User: A tryptophan with a second one nearby marks this site on the VRR-NUC domain-containing protein from Armatimonas sp.

Target: MPGKRRDGQLCLRGMASIRPRKPRAEVEAQEQRAFFVWLRLHARQFPELRWVHAIPNGLWLGPKRGADAVELGLTAGVWDVFVPVPSSGCHGLYIELKAGRNRLTNEQVAFRTALEPLGFRFVVCRSWIEAVETVCKYLGLEKLGGQ

Starting minibinder: MFSDEDIKKIGIKLVKEVKKQLKDPDDPVLEALSIIAEEGNPDMLRGMVENLEEDNEEYLDKFLKTMFGDFADELKEILKEVMEEVEKEKQ

Computed backbone of the complex, before any changes:
């Protein structure tokens, strides 16, 4: 595990050329933040972007509030971003932002398998820019990113 | 190279300088910049600064162009200037 070592080897861990990598969950969160900044910036011109929203399945709520969230309907496998606007022959678009080579969980695959035949589109994006391109293509806003 | 405190200073200075250069105080670029420079979560601004420090300008240029369109080049230059100003204040 680069970046951290047990006591007694701290000086070797401090060598300048080695930096700790960010966890993939932190990278995914950063990409999602950038995507939602872009949505807010452009929603004034394209109001349909206002309704794109996150479904906070990965939010840590503590033991008590986590159990309450499940009782209130938080559902494993639901993808993290939803575009609730019918377009491109679909009833809506789910986007999942995945860092690096991260894969969908089995629950996320099951969710897609159940709902894709019902007319929902599902796209995995590896960056916020891919998510922007995906939404623009889905909503017919391709000229927005092509300028 | 920049501490969390330095990144917060860069964010404050960046928003202030861009506000001076934009004639419309309601320009949505200012709202987006305020979110990016948010004091409580400086991770996005830190990423931009780190890309400049590591000479990874290709990714930063794509980021800024996608986010800010025609303002991207000017914003990049303002960010460089603000980073230099904060670095000088440490000496």
């Amino acid at each position: 595990m680069p970046g951290k070592r047990r006591d007694g080897q701290l000086c070797l861990r401090g060598m300048a050329s080695i930096r700790p990598r960010k966890p993939r969950a932190e990278v995914e969160a950063q990409e999602q933040r950038a995507f939602f900044v872009w949505l807010r910036l452009h929603a004034r011109q394209f109001p349909e972007l206002r309704w794109v929203h996150a479904i906070p399945n990965g939010l840590w709520l503590g033991p008590k509030r986590g159990a309450d969230a499940v009782e209130l309907g938080l559902t494993a496998g639901v993808w993290d971003v939803f575009v609730p606007v019918p377009s491109s022959g679909c009833h809506g678009l789910y986007i999942e932002l995945k860092a690096g080579r991260n894969r969908l969980t089995n629950e996320q695959v099951a969710f897609r398998t159940a709902l894709e035949p019902l007319g929902f589109r599902f796209v995995v994006c590896r960056s916020w820019i891919e998510a922007v391109e995906t939404v623009c293509k889905y909503l017919g806003l391709e000229k927005l990113g092509g300028q | 190279m920049f501490s969390d405190e330095d990144i917060k200073k860069i964010g404050i200075k960046l928003v202030k300088e861009v506000k001076k250069q934009l004639k419309d105080p309601d320009d949505p670029v200012l709202e987006a910049l305020s979110i990016i420079a948010e004091e409580g979560n400086p991770d996005m601004l830190r990423g931009m600064v780190e890309n400049l420090e590591e000479d990874n300008e290709e990714y930063l240029d794509k980021f800024l162009k996608t986010m800010f369109g025609d303002f991207a080049d000017e914003l990049k230059e303002i960010l460089k200037e603000v980073m230099e100003e904060v670095e000088k204040e440490k000496q």

How do they meet?

Advisor: That tryptophan, target W128, lies against binder F63, T66 and M67 on helix 4. Binder helix 2 covers target V37 and L41, while helix 3 meets target R33 and A34. All structures and binding effects here are computed, not measured.

User: What does mutating the binder with D43→L + T66→W do?

Advisor: This variant is predicted to bind far worse. In the parent sequence, D43 grazes target Q30 and R33, while T66 rests on target W128 and I129 and makes a backbone hydrogen bond to target W38. The variant cannot be placed reliably. Tryptophan may be too bulky here, but either mutation could be responsible.

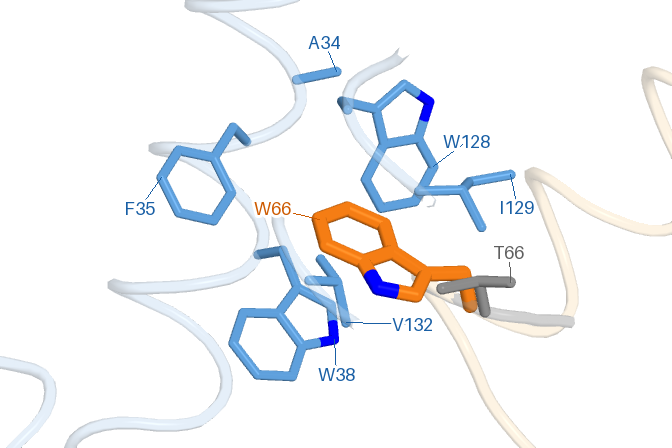
T66→W overlaid on the earlier pose near target W38, W128 and I129, with the old side chain gray, the new orange and target residues blue. Dashes in these pictures mark polar contacts in a single prediction; the text goes by what most predictions agree on, which may be fewer bonds.

User: And Q21→A + I35→E?

Advisor: The pair is predicted to bind better and becomes the parent sequence. I35 lies against target V37 and R40; glutamate keeps the valine contact and forms a salt bridge with the arginine, a plausible source of the gain. The pose shifts, pairing binder D43 with target K22. Position 21 has no lasting contact either way.

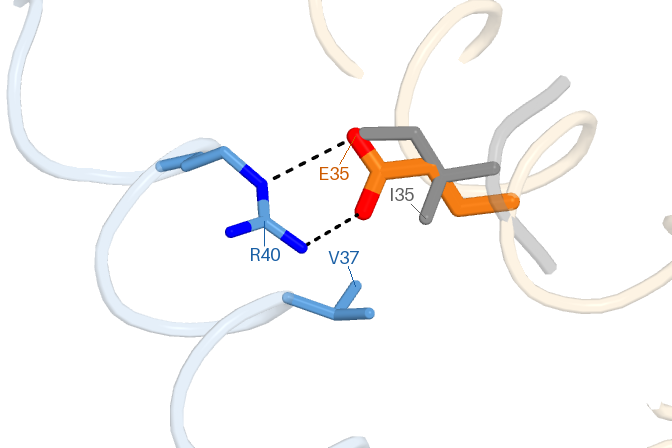
I35→E beside target V37 and R40.

User: What about N41→Q + K62→E?

Advisor: Predicted binding is far worse. The longer glutamine leans more fully on target R33, and position 62 touches target I129 before and after. These contacts don't explain the loss, though the charge reversal may matter.

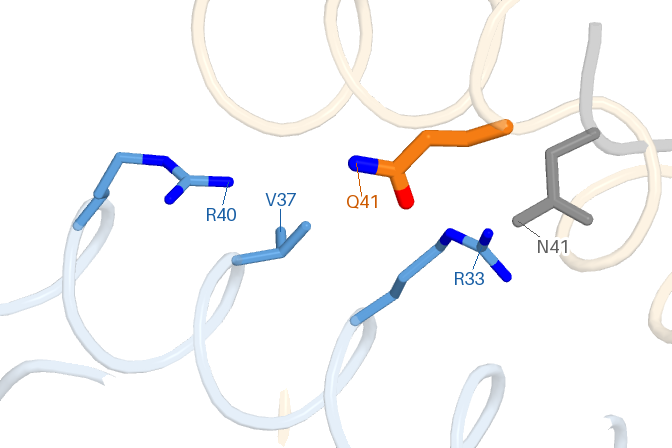
N41→Q with target R33, V37 and R40.

User: How does P28→W + M44→K fare?

Advisor: It is predicted to bind far worse, with no dependable pose. In the parent sequence, P28 sits against target L41 and R44, and M44 against target R33 and A34. Tryptophan may fit the proline's spot poorly, and target R33 may repel lysine.

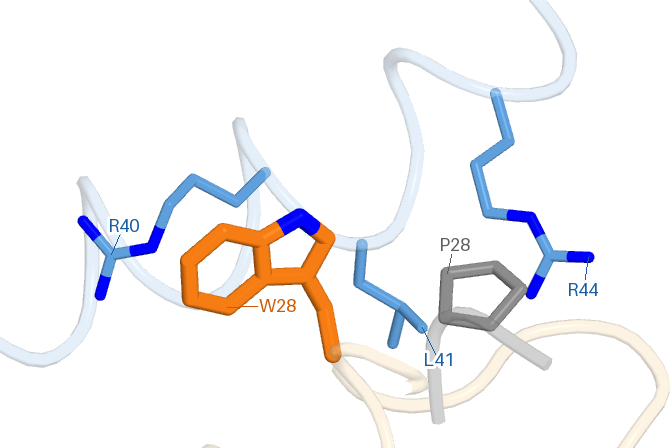
P28→W near target R40, L41 and R44.

User: And D27→K + M44→G?

Advisor: This one is predicted to bind worse. Loop position 27 loses a faint touch on target R44, glycine gives up methionine's contacts with target R33 and A34, and the binder moves. Lost nonpolar packing is a likely cause.

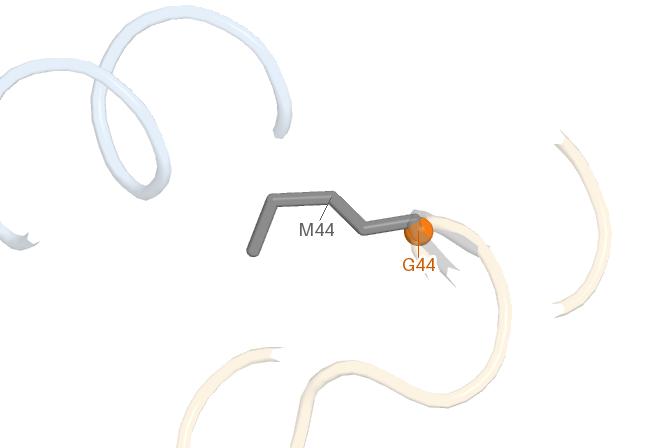
M44→G, with the old binder overlaid on the new pose and no target residue close enough to draw.

User: What happens with G47→K + D70→G?

Advisor: Predicted binding is about the same, so neither mutation is kept. Lysine trades glycine's marginal contact with target I18 for a salt bridge to target E31, and position 70 stops brushing target G145. In the shifted pose, binder D43 loses a hydrogen bond to target Q30, perhaps offsetting the bridge.

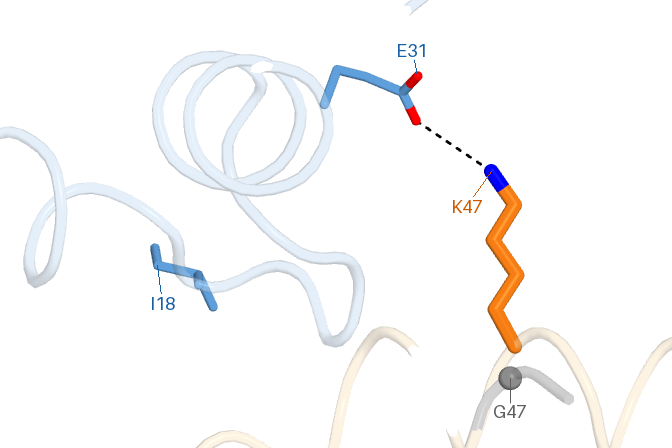
G47→K with target I18 and E31.

User: What about V29→I + G47→N?

Advisor: The variant is predicted to bind better, and both mutations carry forward. Position 29 still only skims target L41, and N47 has no stable partner. The pose changes, but the contacts offer no clear explanation.

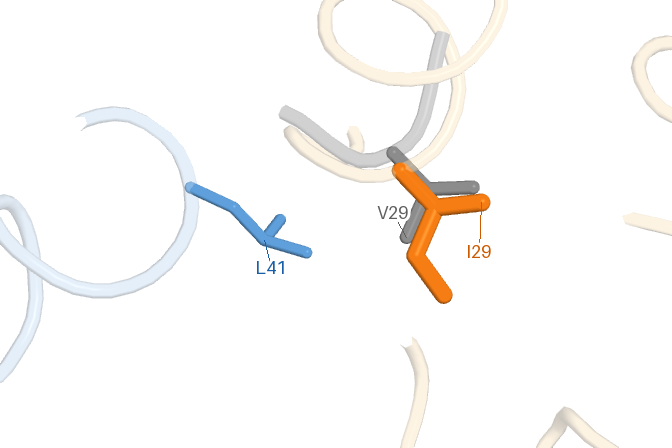
V29→I beside target L41.

User: And K8→E + P28→Q?

Advisor: Binding is predicted to be worse. Glutamine keeps proline's contact with target R44 but loses target L41, and binder E35 comes off target V37. Position 8 has no steady contact, so the likelier cause is a polar side chain suiting the leucine less than proline's ring does.

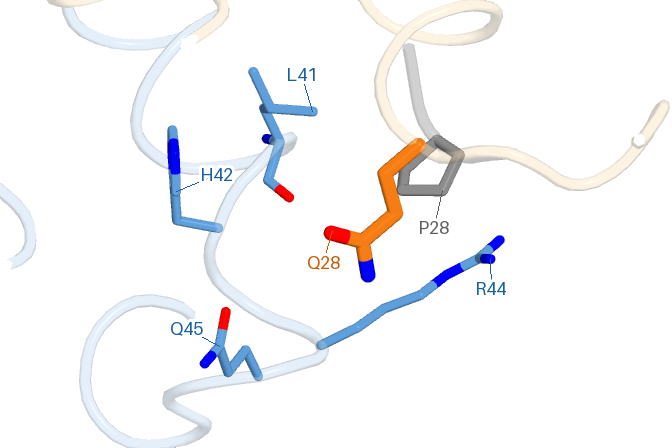
P28→Q among target L41, H42, R44 and Q45.

User: How about E50→K + Y59→A?

Advisor: It is predicted to bind much as before, and the parent sequence stays. Position 50 loses its salt bridge to target R19, and position 59 its light contacts with target E31 and W128. However, binder R46 no longer sits near target R19, and less repulsion may compensate.

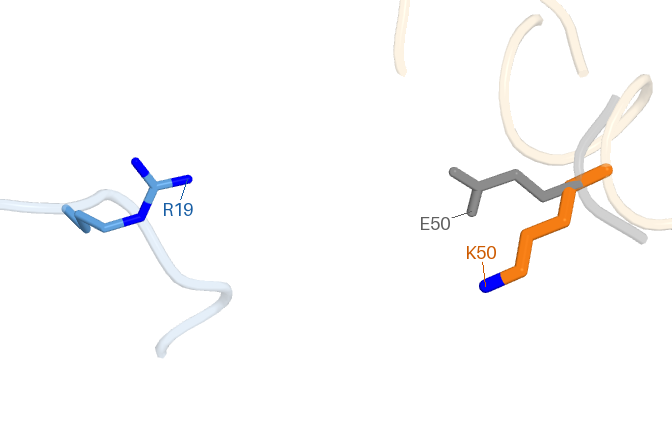
E50→K with target R19.

User: What does A32→V + E50→D do?

Advisor: The pair is predicted to bind worse. Valine adds target V37 to alanine's contact with target L41, but binder E35 loses its own contact with that target valine. The shorter aspartate misses target R19, and binder D43 loses its bridge to target K22. These losses may outweigh the extra packing.

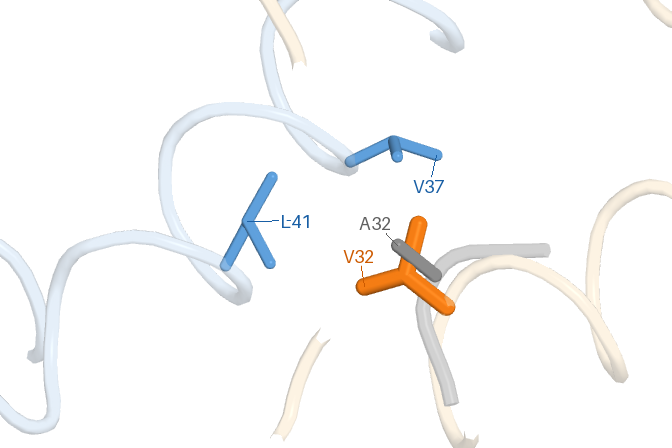
A32→V beside target V37 and L41.

User: And M44→I + E54→D?

Advisor: Predicted binding is better, making this the parent sequence. Isoleucine preserves the packing against target R33 and A34. Unlike the unengaged E54, D54 touches target A16 and forms a salt bridge with target R19, which binder E53 now bridges too. Binder D43 switches from target K22 to R33. Acids gathering around arginines plausibly help, though neither mutation is tested alone.

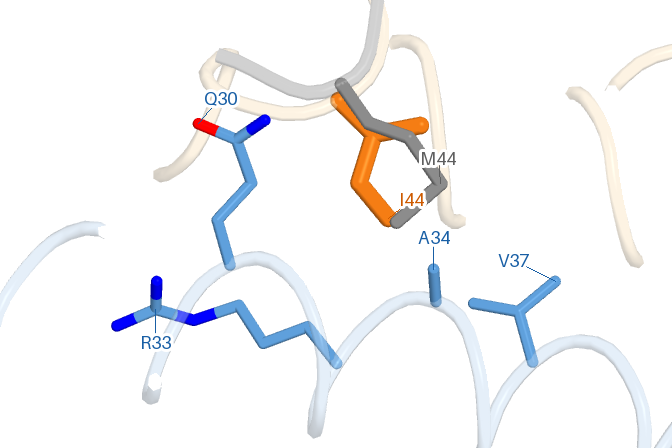
M44→I with target Q30, R33, A34 and V37.

User: What about N51→L + A72→G?

Advisor: This variant is predicted to bind better, and both mutations stay. Neither position holds a target contact before or after, although binder Y59 now settles against target I129. The effect is presumably indirect.

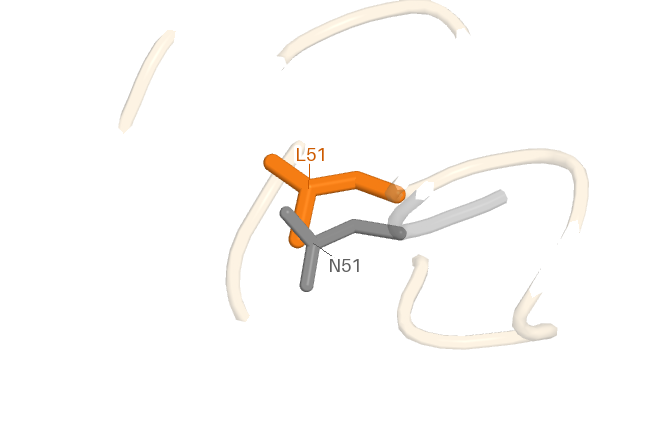
N51→L, with no target residue near enough to show.

User: How does D43→H + T66→W fare?

Advisor: It is predicted to bind far worse. Histidine replaces the salt bridge to target R33 with a hydrogen bond. W66 keeps the backbone bond to target W38 and spreads onto target E133 and the target's tail, while binder K62 loses the salt bridge it makes to E133 in the parent sequence. Wider contact apparently cannot make up for the lost charge pairs.

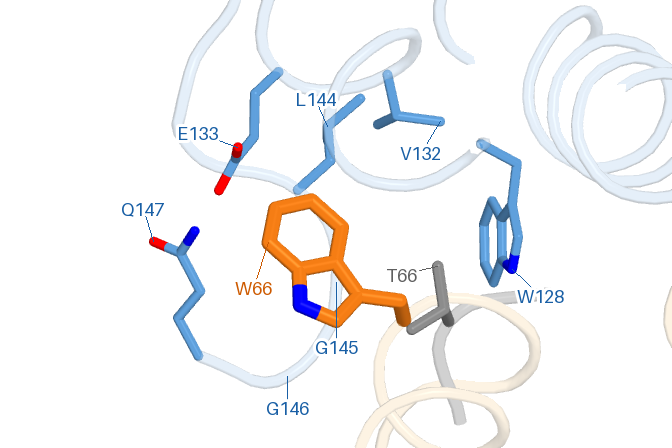
T66→W with target W128, V132, E133 and L144 through Q147.

User: And E53→D + K62→D?

Advisor: Far worse binding is predicted. The shorter D53 no longer reaches target R19. D62 scarcely meets target I129, where lysine packs, and loses the bridge to target E133. Repulsion from that glutamate would fit both acidic replacements at 62.

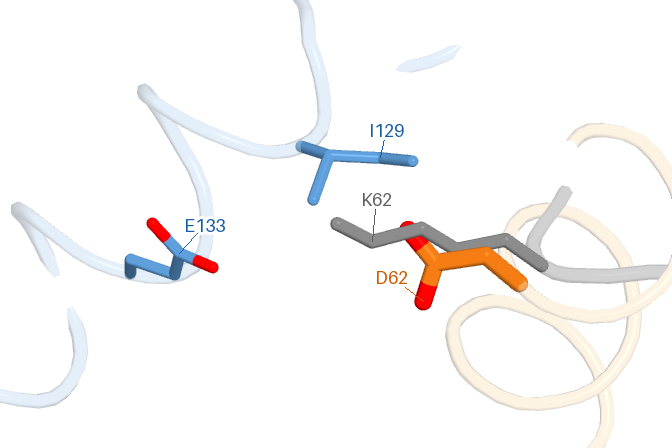
K62→D beside target I129 and E133.

User: What happens with Y59→L + T66→K?

Advisor: The pair is predicted to bind far worse. Leucine gives up tyrosine's contact with target I129. Lysine stays on target W128 but loses the bond to target W38, bonding instead to the backbone of target G145. The pose shifts and binder K62 parts from target E133, suggesting that helix 4 seats less well.

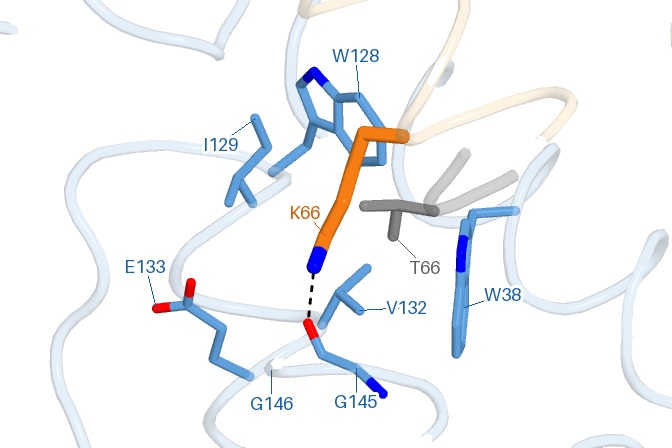
T66→K among target W38, W128, I129, E133 and G145.

User: And P28→Y + T66→M?

Advisor: Predicted binding is far worse. Tyrosine only grazes target L41, whereas proline packs against target L41 and R44. Methionine reaches target G145 but loses the bond to target W38, and binder K62 again loses its salt bridge. Larger residues at 66 seem disruptive, though each comes with a second mutation.

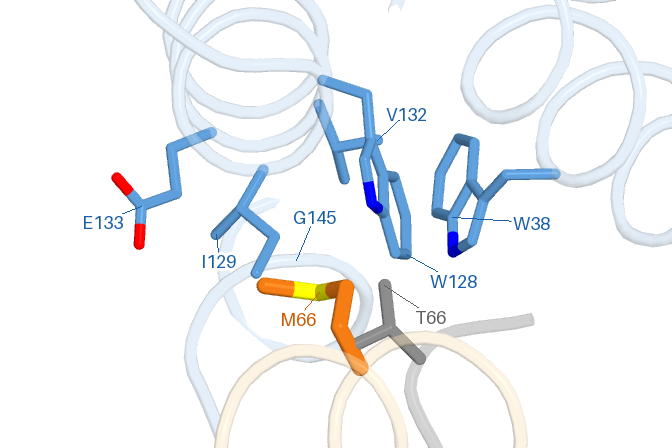
T66→M near target W38, W128, I129 and G145.

User: Which design is best overall?

Advisor: The best carries Q21→A + V29→I + I35→E + M44→I + G47→N + N51→L + E54→D + A72→G. It is predicted to bind far better than the start, with a confidently modelled interface.

Its sequence: MFSDEDIKKIGIKLVKEVKKALKDPDDPILEALSEIAEEGNPDILRNMVELLEDDNEEYLDKFLKTMFGDFGDELKEILKEVMEEVEKEKQ

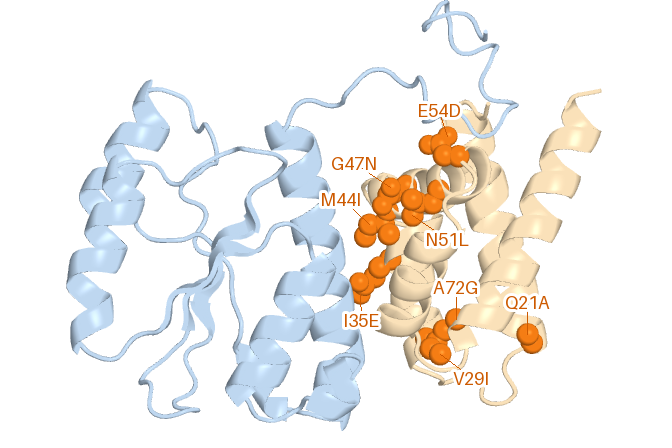
The final complex, target pale blue and binder pale orange, with side chains that differ from the start as orange spheres.

User: What does this target want from a binder?

Advisor: The predictions favor a nonpolar center edged with complementary charges. Binder P28, A32, I36 and I44 cover the target helix from R33 to R44, while binder F63, T66 and M67 gather on target W128. Around them, acids at binder 35 and 43 pair with target R40 and R33 respectively, acids at binder 50, 53 and 54 meet target R19, and binder K62 pairs with target E133.

They also favor keeping proline at binder 28, a nonpolar side chain at 44 and compact threonine at 66. Acids at 62 and long or bulky residues at 66 look best avoided, even when they add contacts. Because the mutations come in pairs, these preferences at single positions remain inferences.